The site on this histidine kinase domain-containing protein from the Terrabacteria group posed a problem of covering nonpolar surface while satisfying the polar groups around it. Helical residues L5, F6, I9 and M13 and strand residues V25, V27, V29 and F31 offered hydrophobic side chains, flanked by P3, polar Q10 and N14, and charged E2 and R17. All structures and binding effects described here were computed rather than measured.

Target sequence: MEPTLFRIIQEAMNNARKHARAKNVEVAVAFQPHAVSAIVRDDGVGFDVAAAEGRLDSGRHLGMISMRERAELEKGRLEIRSQIGKGTEVRVSFEH

Starting nanobody (VHH), numbered sequentially along the chain: EVQLVESGGGLVQAGGSLRLSCVASGITLSKLLNAWYRQPPGNERDWVATIIQGYGLYADSVKGRFTVSRDNAKNTLYLQMNSLEPEDTATYYCWDWKNDIWGQGTLVTVSS

The predicted pose of the binder on its target:
């Protein structure tokens, strides 16, 4: 679980630096009795999530697939919210 | 100029302990994300541990034996390594996410 959480956080933070040209990145991690969760939020350029899932952007598409697969293998939940001009937010949680 | 300098490596017998230090100069270490990686001889660089807002995350092979911490006043990241095994032999690198920079590494050799 912890290696998976880190890899998702790392990918999201790398996307913020490499693709979004974000000036600010925020990371929050919450440990609770039955769950662990993280949010990675940036103020970068954003992107159209539906278009990226349509395999139009090989770099972003592959990164999103990797994060979703990593989360699913550990029965986690992954949410990606992004809008062009509005930055990107990645949320992931694992229950235990 | 910005750099990360690792120290504290050396030769240690199996079962022993070492504490690695990573001192940043020219920048303040991020309070968000810093990490330790290691490169065993002849192998690729592997993730070891990450500190996020004071919480540590660990690779399965080191969990329970290694502890990552940060002293913001000293601008220093630490890795406490206990119960060392020969498989822990590697060059250890620290990494700062904010500036995407690596240190030059410190060699740890664990003998049987």
């Amino acid at each position: 679980m912890e290696p998976t959480l880190f890899r998702i956080i790392q990918e999201a933070m790398n996307n913020a630096r490499k693709h979004a040209r974000a000036k600010n990145v925020e990371v929050a991690v919450a440990f609770q009795p039955h769950a662990v969760s993280a949010i990675v939020r940036d103020d970068g350029v954003g992107f159209d999530v539906a278009a990226a899932e349509g395999r139009l952007d090989s770099g972003r598409h592959l990164g999103m697939i990797s994060m979703r697969e990593r989360a699913e293998l550990e029965k986690g939940r992954l949410e990606i919210r992004s809008q062009i001009g509005k930055g990107t937010e990645v949320r992931v949680s694992f229950e235990h | 100029e910005v750099q990360l300098v690792e120290s504290g490596g050396g030769l240690v017998q199996a079962g022993g302990s070492l504490r690695l230090s990573c001192v940043a100069s020219g920048i303040t270490l991020s309070k968000l994300l810093n990490a330790w990686y290691r490169q065993p001889p002849g192998n690729e660089r592997d993730w070891v541990a990450t500190i996020i807002q004071g919480y540590g995350l660990y690779a399965d092979s080191v969990k329970g034996r290694f502890t990552v911490s940060r002293d913001n006043a000293k601008n220093t990241l630490y890795l406490q390594m206990n119960s060392l095994e020969p498989e822990d032999t590697a060059t250890y690198y620290c990494w700062d996410w904010k500036n995407d920079i690596w240190g030059q590494g410190t060699l740890v050799t664990v003998s049987s």

Initially, the binder's CDR2 lay against the target's E2, L5, F6, I9, V29 and F31, while CDR1 touched F6 and M13, and CDR3 reached M13, R17 and V25. Each candidate was made from the best design so far, beginning with this nanobody, and all mutations were in the binder.

## Candidate 1

A to L at position 59 (CDR2) together with D to F at position 100 (CDR3) was predicted to be a large step backward in binding from the starting design. No reliable pose emerged. A59 had only grazed target P3, whereas D100 had formed a salt bridge with target R17, which phenylalanine cannot do. Losing that charge pair may have mattered, but neither mutation was tested alone.

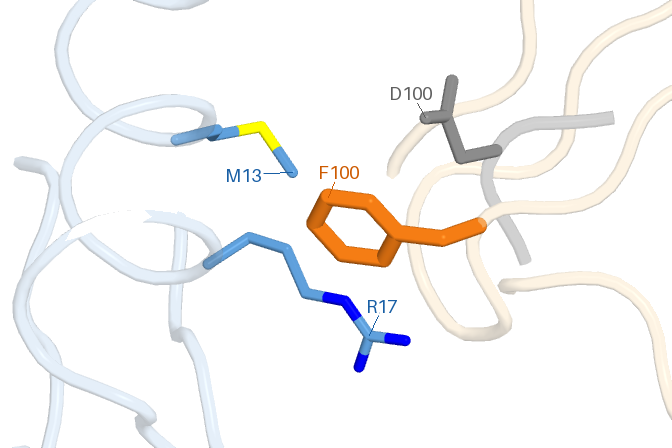
Close-up of D to F at position 100, with the old side chain in gray, the new one in orange and target M13 and R17 in blue. Each close-up shows one of several predicted models, with close polar atoms joined by dashes; some don't hold up in repeat predictions, and the text doesn't count them.

## Candidate 2

With L to F at position 57 (CDR2), the nanobody was predicted to associate far less readily than the starting design. L57 had nestled against target E2, L5 and F6. The variant could not be placed with confidence, so a poor fit of the rigid ring in this setting was only a possible explanation.

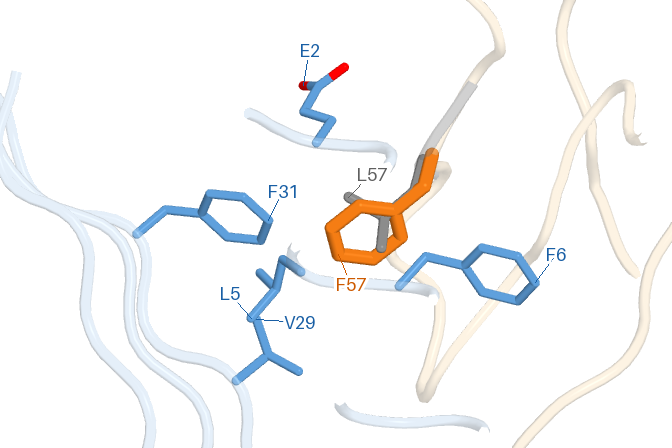
L to F at position 57, with target E2, L5, F6, V29 and F31.

## Candidate 3

The variant with T to W at position 50 (CDR2) looked like a much worse binder in the prediction, and its orientation was unresolved. T50 had rested directly on target F6, probably leaving too little room for an indole.

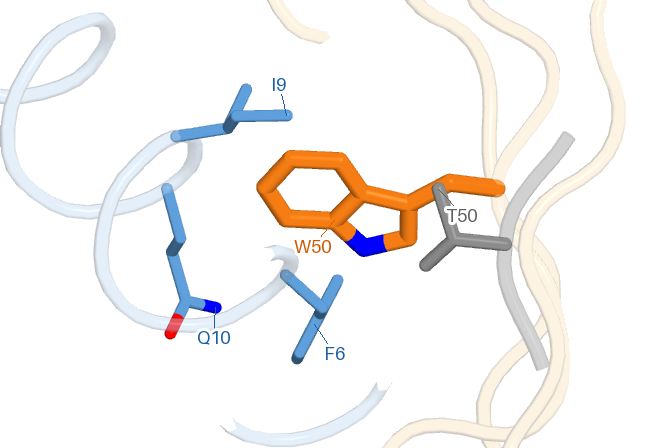
T to W at position 50, with target F6, I9 and Q10.

## Candidate 4

Per the model, Y to R at position 58 (CDR2) probably left affinity about unchanged. R58 kept the backbone hydrogen bond to target E2 and added a salt bridge to it, but binder K63 lost its own bridge to that glutamate. One charge pair apparently replaced another, and the starting design was retained.

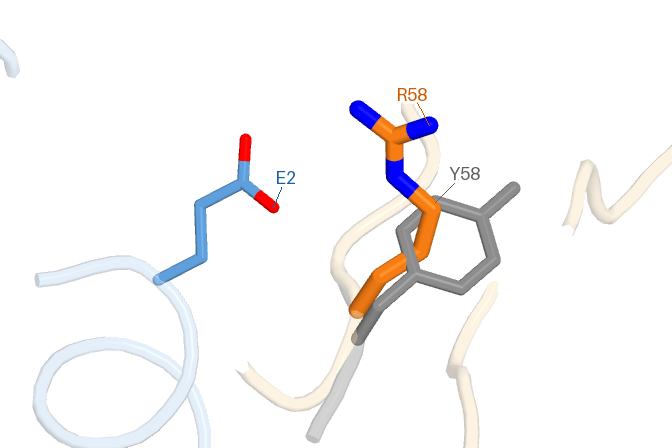
Y to R at position 58, with target E2.

## Candidate 5

In terms of predicted binding, T to S at position 50 was an improvement and was carried forward. Serine still contacted target F6, and binder L32 in CDR1 gained packing against target M13. Removing a methyl group may have let the nanobody settle more closely over the helix.

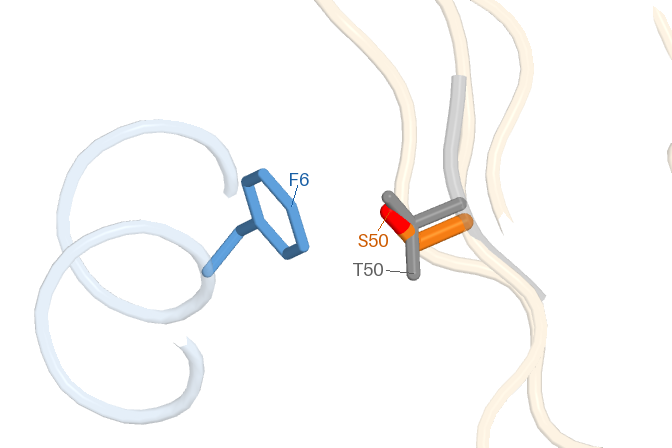
T to S at position 50, with target F6.

## Candidate 6

After W to T at position 97 (CDR3), association was predicted to be far weaker than for the best design so far, and no credible complex was obtained. W97 had spanned target M13, R17 and V25, hydrogen bonding to N14 and, through its backbone, to R17. Threonine was presumably too small to cover that surface.

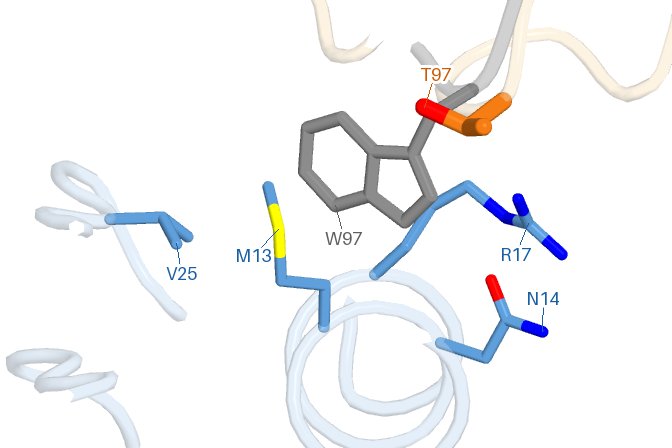
W to T at position 97, laid onto the earlier design's pose, with target M13, N14, R17 and V25.

## Candidate 7

The variant with S to I at position 50 was modelled as a much poorer binder, without a dependable pose. Although isoleucine is chemically suited to an aromatic partner such as target F6, its branched bulk probably exceeded the space that serine had occupied.

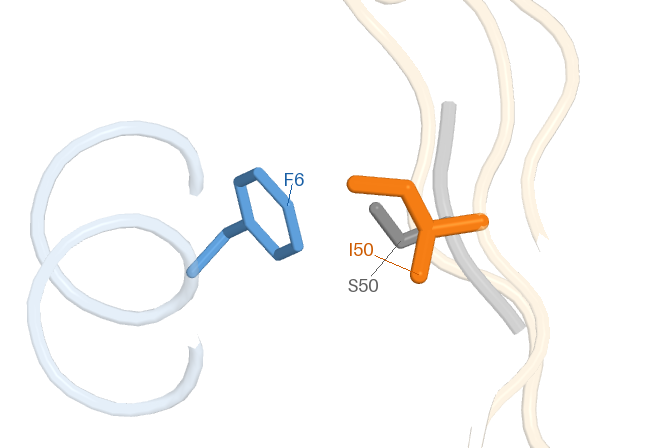
S to I at position 50, with target F6.

## Candidate 8

According to the model, L to F at both position 33 (CDR1) and position 57 probably lowered affinity. F33 added target Q10 to its contacts with F6 and M13, and F57 extended to target I9, V29 and F31. Nearby contacts shifted: binder I52 traded target V29 for F6, binder Y55 gained a hydrogen bond to the V29 backbone, and binder K63 stopped packing on E2. Broader contact evidently did not ensure a better fit, though the two mutations' effects could not be separated.

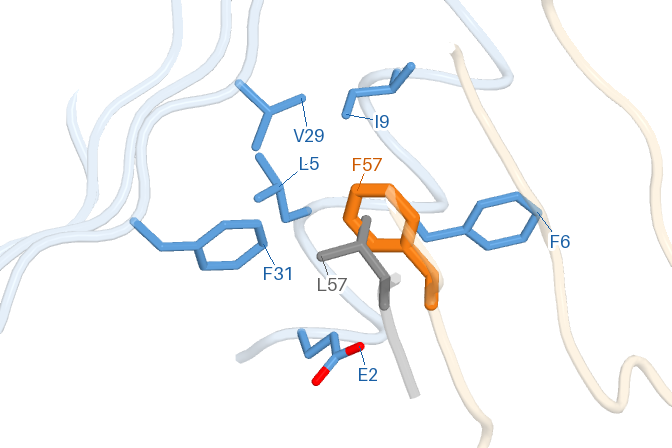
L to F at position 57, with target E2, L5, F6, I9, V29 and F31.

## Candidate 9

G to E at position 56 (CDR2) was a step backward in computed binding. Glycine had only brushed target E2, and glutamate made similarly marginal contact with E2 and F31. Meanwhile, binder L32 lost target V27 and binder I52 lost target V29, suggesting that the side chain disturbed how the loops met the strands.

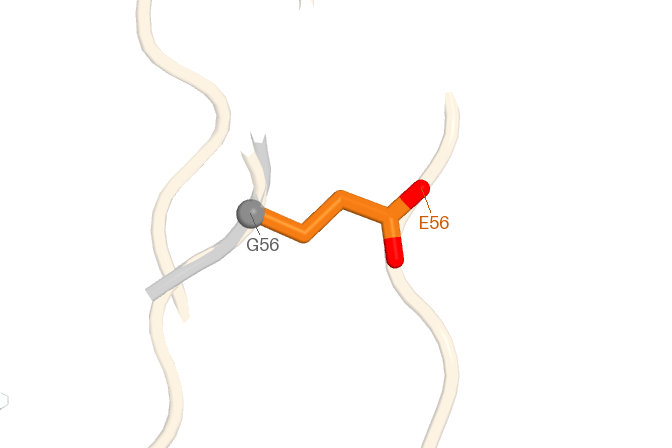
G to E at position 56, with no target residue close enough to be drawn.

## Candidate 10

With Y to L at position 55 (CDR2), the nanobody was predicted to associate more readily, and it became the best design so far. Tyrosine had packed against target F31, whereas leucine reached both V29 and F31. A compact aliphatic group seemed to suit this nonpolar strand surface better than a flat phenol.

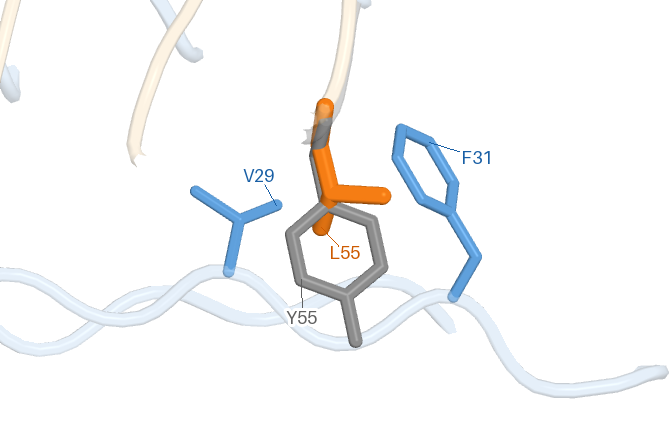
Y to L at position 55, with target V29 and F31.

## Candidate 11

The variant with W to F at position 97 looked like a far worse binder in the model. F97 retained packing on target M13 and R17 and the backbone hydrogen bond to R17, but lost V25 and the hydrogen bonds to N14 and the M13 backbone. Binder L57 also lost target L5. Aromaticity alone appeared insufficient without tryptophan's reach and indole NH.

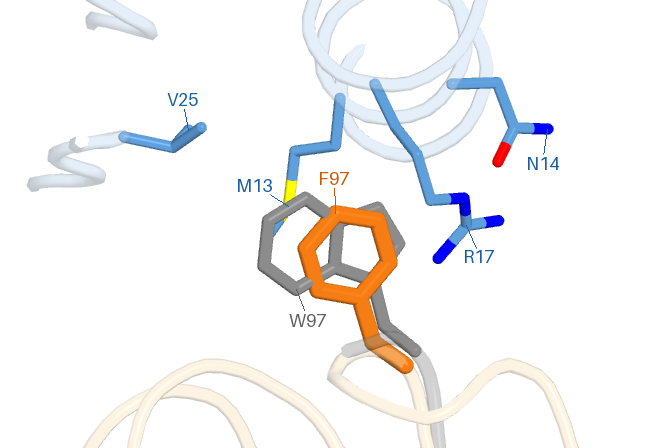
W to F at position 97, with target M13, N14, R17 and V25.

## Candidate 12

Per the model, Y to N at position 58 probably reduced affinity. The backbone hydrogen bond to target E2 survived and binder D60 gained contact with target P3, but binder I52, L57 and K63 lost packing on target V29, L5 and E2, respectively. Since arginine had been tolerated, a long side chain here may have helped support CDR2.

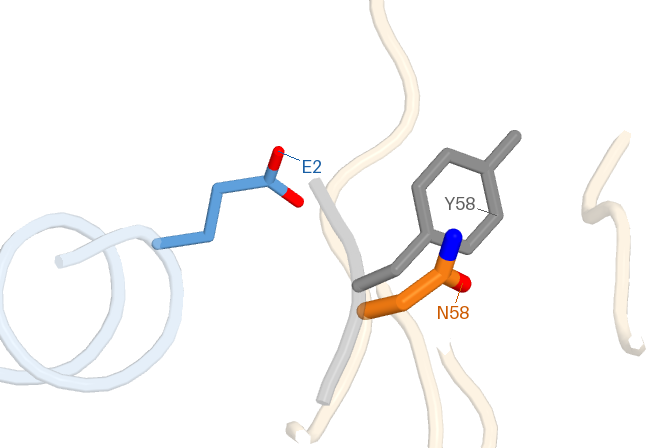
Y to N at position 58, with target E2.

## Candidate 13

For predicted binding, L to V at position 32 (CDR1) was a setback. Leucine had bridged target M13 on the helix and V25 and V27 on the strand. Valine kept only M13, apparently being too short to span the gap.

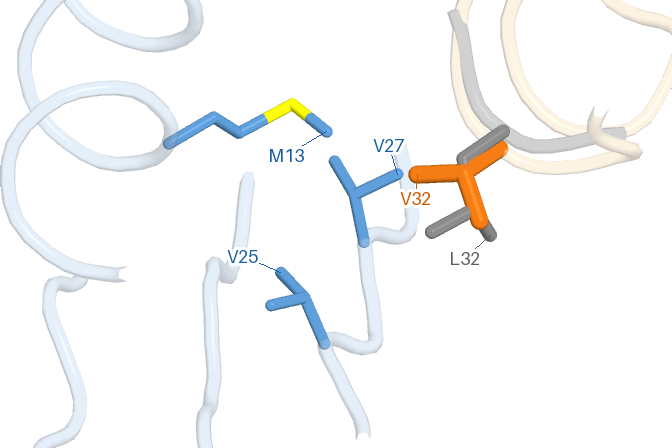
L to V at position 32, with target M13, V25 and V27.

## Candidate 14

With G to K at position 56, the nanobody was expected to associate less readily than the best design so far. Lysine found no stable partner. Binder W95 gained target Q10, but binder L32, I52 and L57 lost target V27, V29 and L5, respectively. Because both charges fared poorly here, the loop may have depended on glycine's small size or backbone freedom.

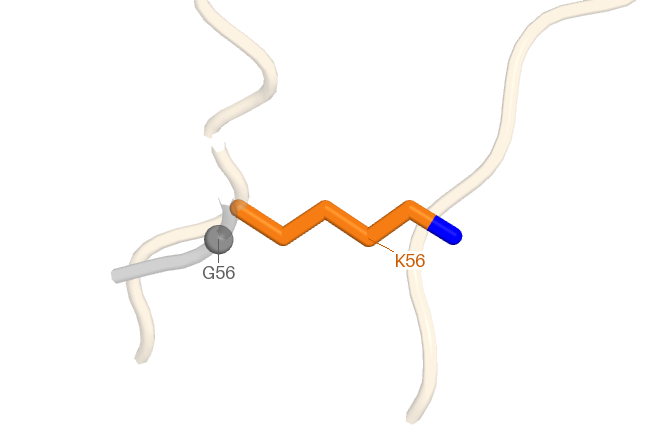
G to K at position 56, with no target residue close enough to be drawn.

## Candidate 15

The variant with S to R at position 50 was predicted to be a far worse binder and had no well-defined pose. Like tryptophan and isoleucine, arginine probably crowded target F6, with the possible added cost of burying a charge.

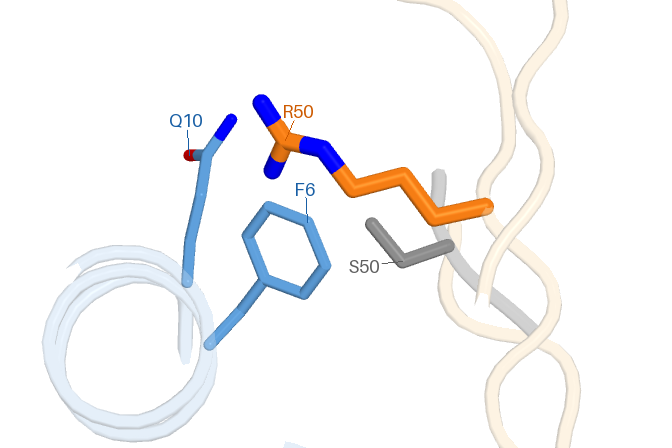
S to R at position 50, with target F6 and Q10.

## Candidate 16

In the model, I to V at position 52 combined with Q to N at position 53, both in CDR2, probably boosted affinity, and the pair was kept. V52 preserved contacts with target I9, V27 and V29. N53 retained the hydrogen bond that Q53 by then made to the target V27 backbone and also packed against that residue, while binder L33 lost target F6. Shorter side chains may have drawn the loop toward the strand, but neither mutation could be credited individually.

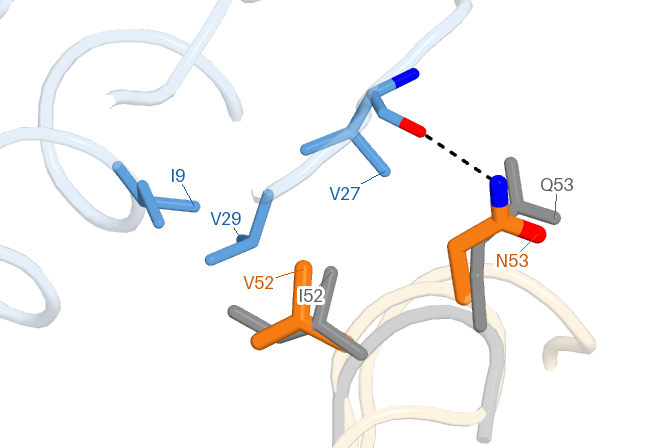
I to V at position 52 and Q to N at position 53, with target I9, V27 and V29.

## Candidate 17

L to I at position 32 was a step backward in modelled binding. Like valine, isoleucine held target M13 but missed V25 and V27, and binder V52 also lost target I9. As leucine and isoleucine are isomers, shape seemed decisive, with branching next to the backbone limiting reach.

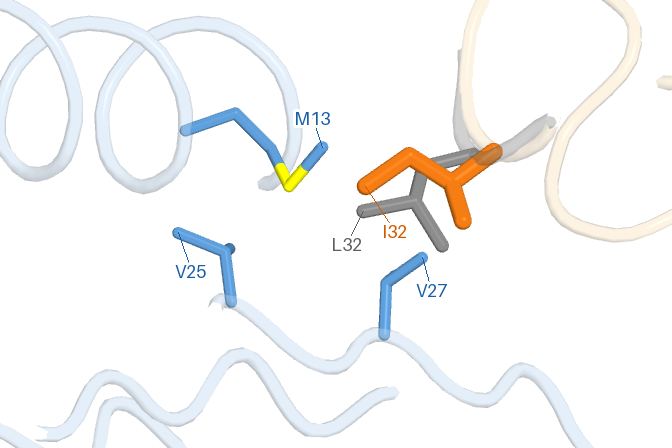
L to I at position 32, with target M13, V25 and V27.

## Candidate 18

With L to M at position 57, the nanobody was predicted to associate about as readily as the best design so far, so leucine stayed. Methionine kept target E2, L5, F6 and F31 and added I9. Binder V52 exchanged target I9 for F6, which binder L33 also regained. The flexible chain seemed to redistribute packing without a net benefit.

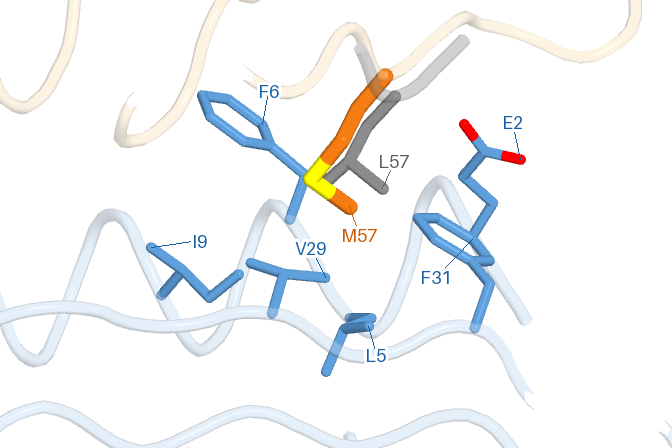
L to M at position 57, with target E2, L5, F6, I9, V29 and F31.

## Final design and site preferences

The best design overall was candidate 16, carrying T to S at position 50, I to V at position 52, Q to N at position 53 and Y to L at position 55. It was predicted to bind far better than the starting nanobody, with a confidently modelled interface.

Final sequence: EVQLVESGGGLVQAGGSLRLSCVASGITLSKLLNAWYRQPPGNERDWVASIVNGLGLYADSVKGRFTVSRDNAKNTLYLQMNSLEPEDTATYYCWDWKNDIWGQGTLVTVSS

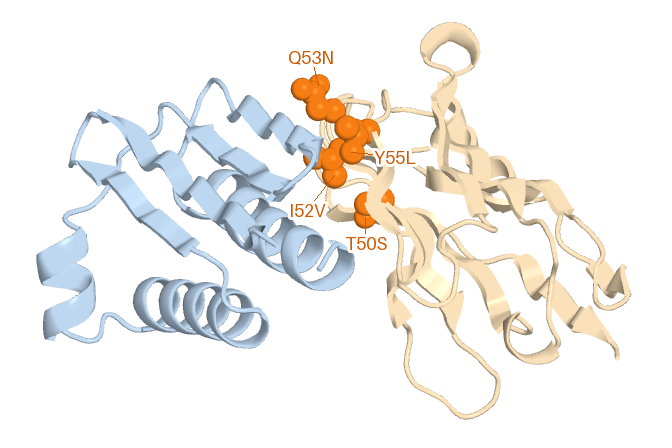
The whole final complex, with the target in pale blue, the binder in pale orange and side chains that differ from the start as orange spheres.

The predictions favored compact, well-fitted side chains in the binder's CDR2: serine at position 50 against target F6, valine at 52 paired with asparagine at 53 along the strand, leucine at 55 over V29 and F31, and leucine or methionine at 57 over L5 and F6. They also favored leucine at 32 to join target M13 with V25 and V27, and tryptophan at 97 to combine broad packing with hydrogen bonding around M13 and R17. Binder Y37, K63 and D100 supplied polar partners for target Q10, E2 and R17, respectively, and binder W47 covered P3 and F6, although none of these residues was varied alone.

The predictions disfavored bulk at binder position 50, beta-branched residues at 32, smaller replacements for W97, charged replacements for G56, asparagine at 58 and phenylalanine at 57 in the settings tried. Overall, they favored matching the shape of the target's hydrophobic surface over simply adding side-chain volume or charge.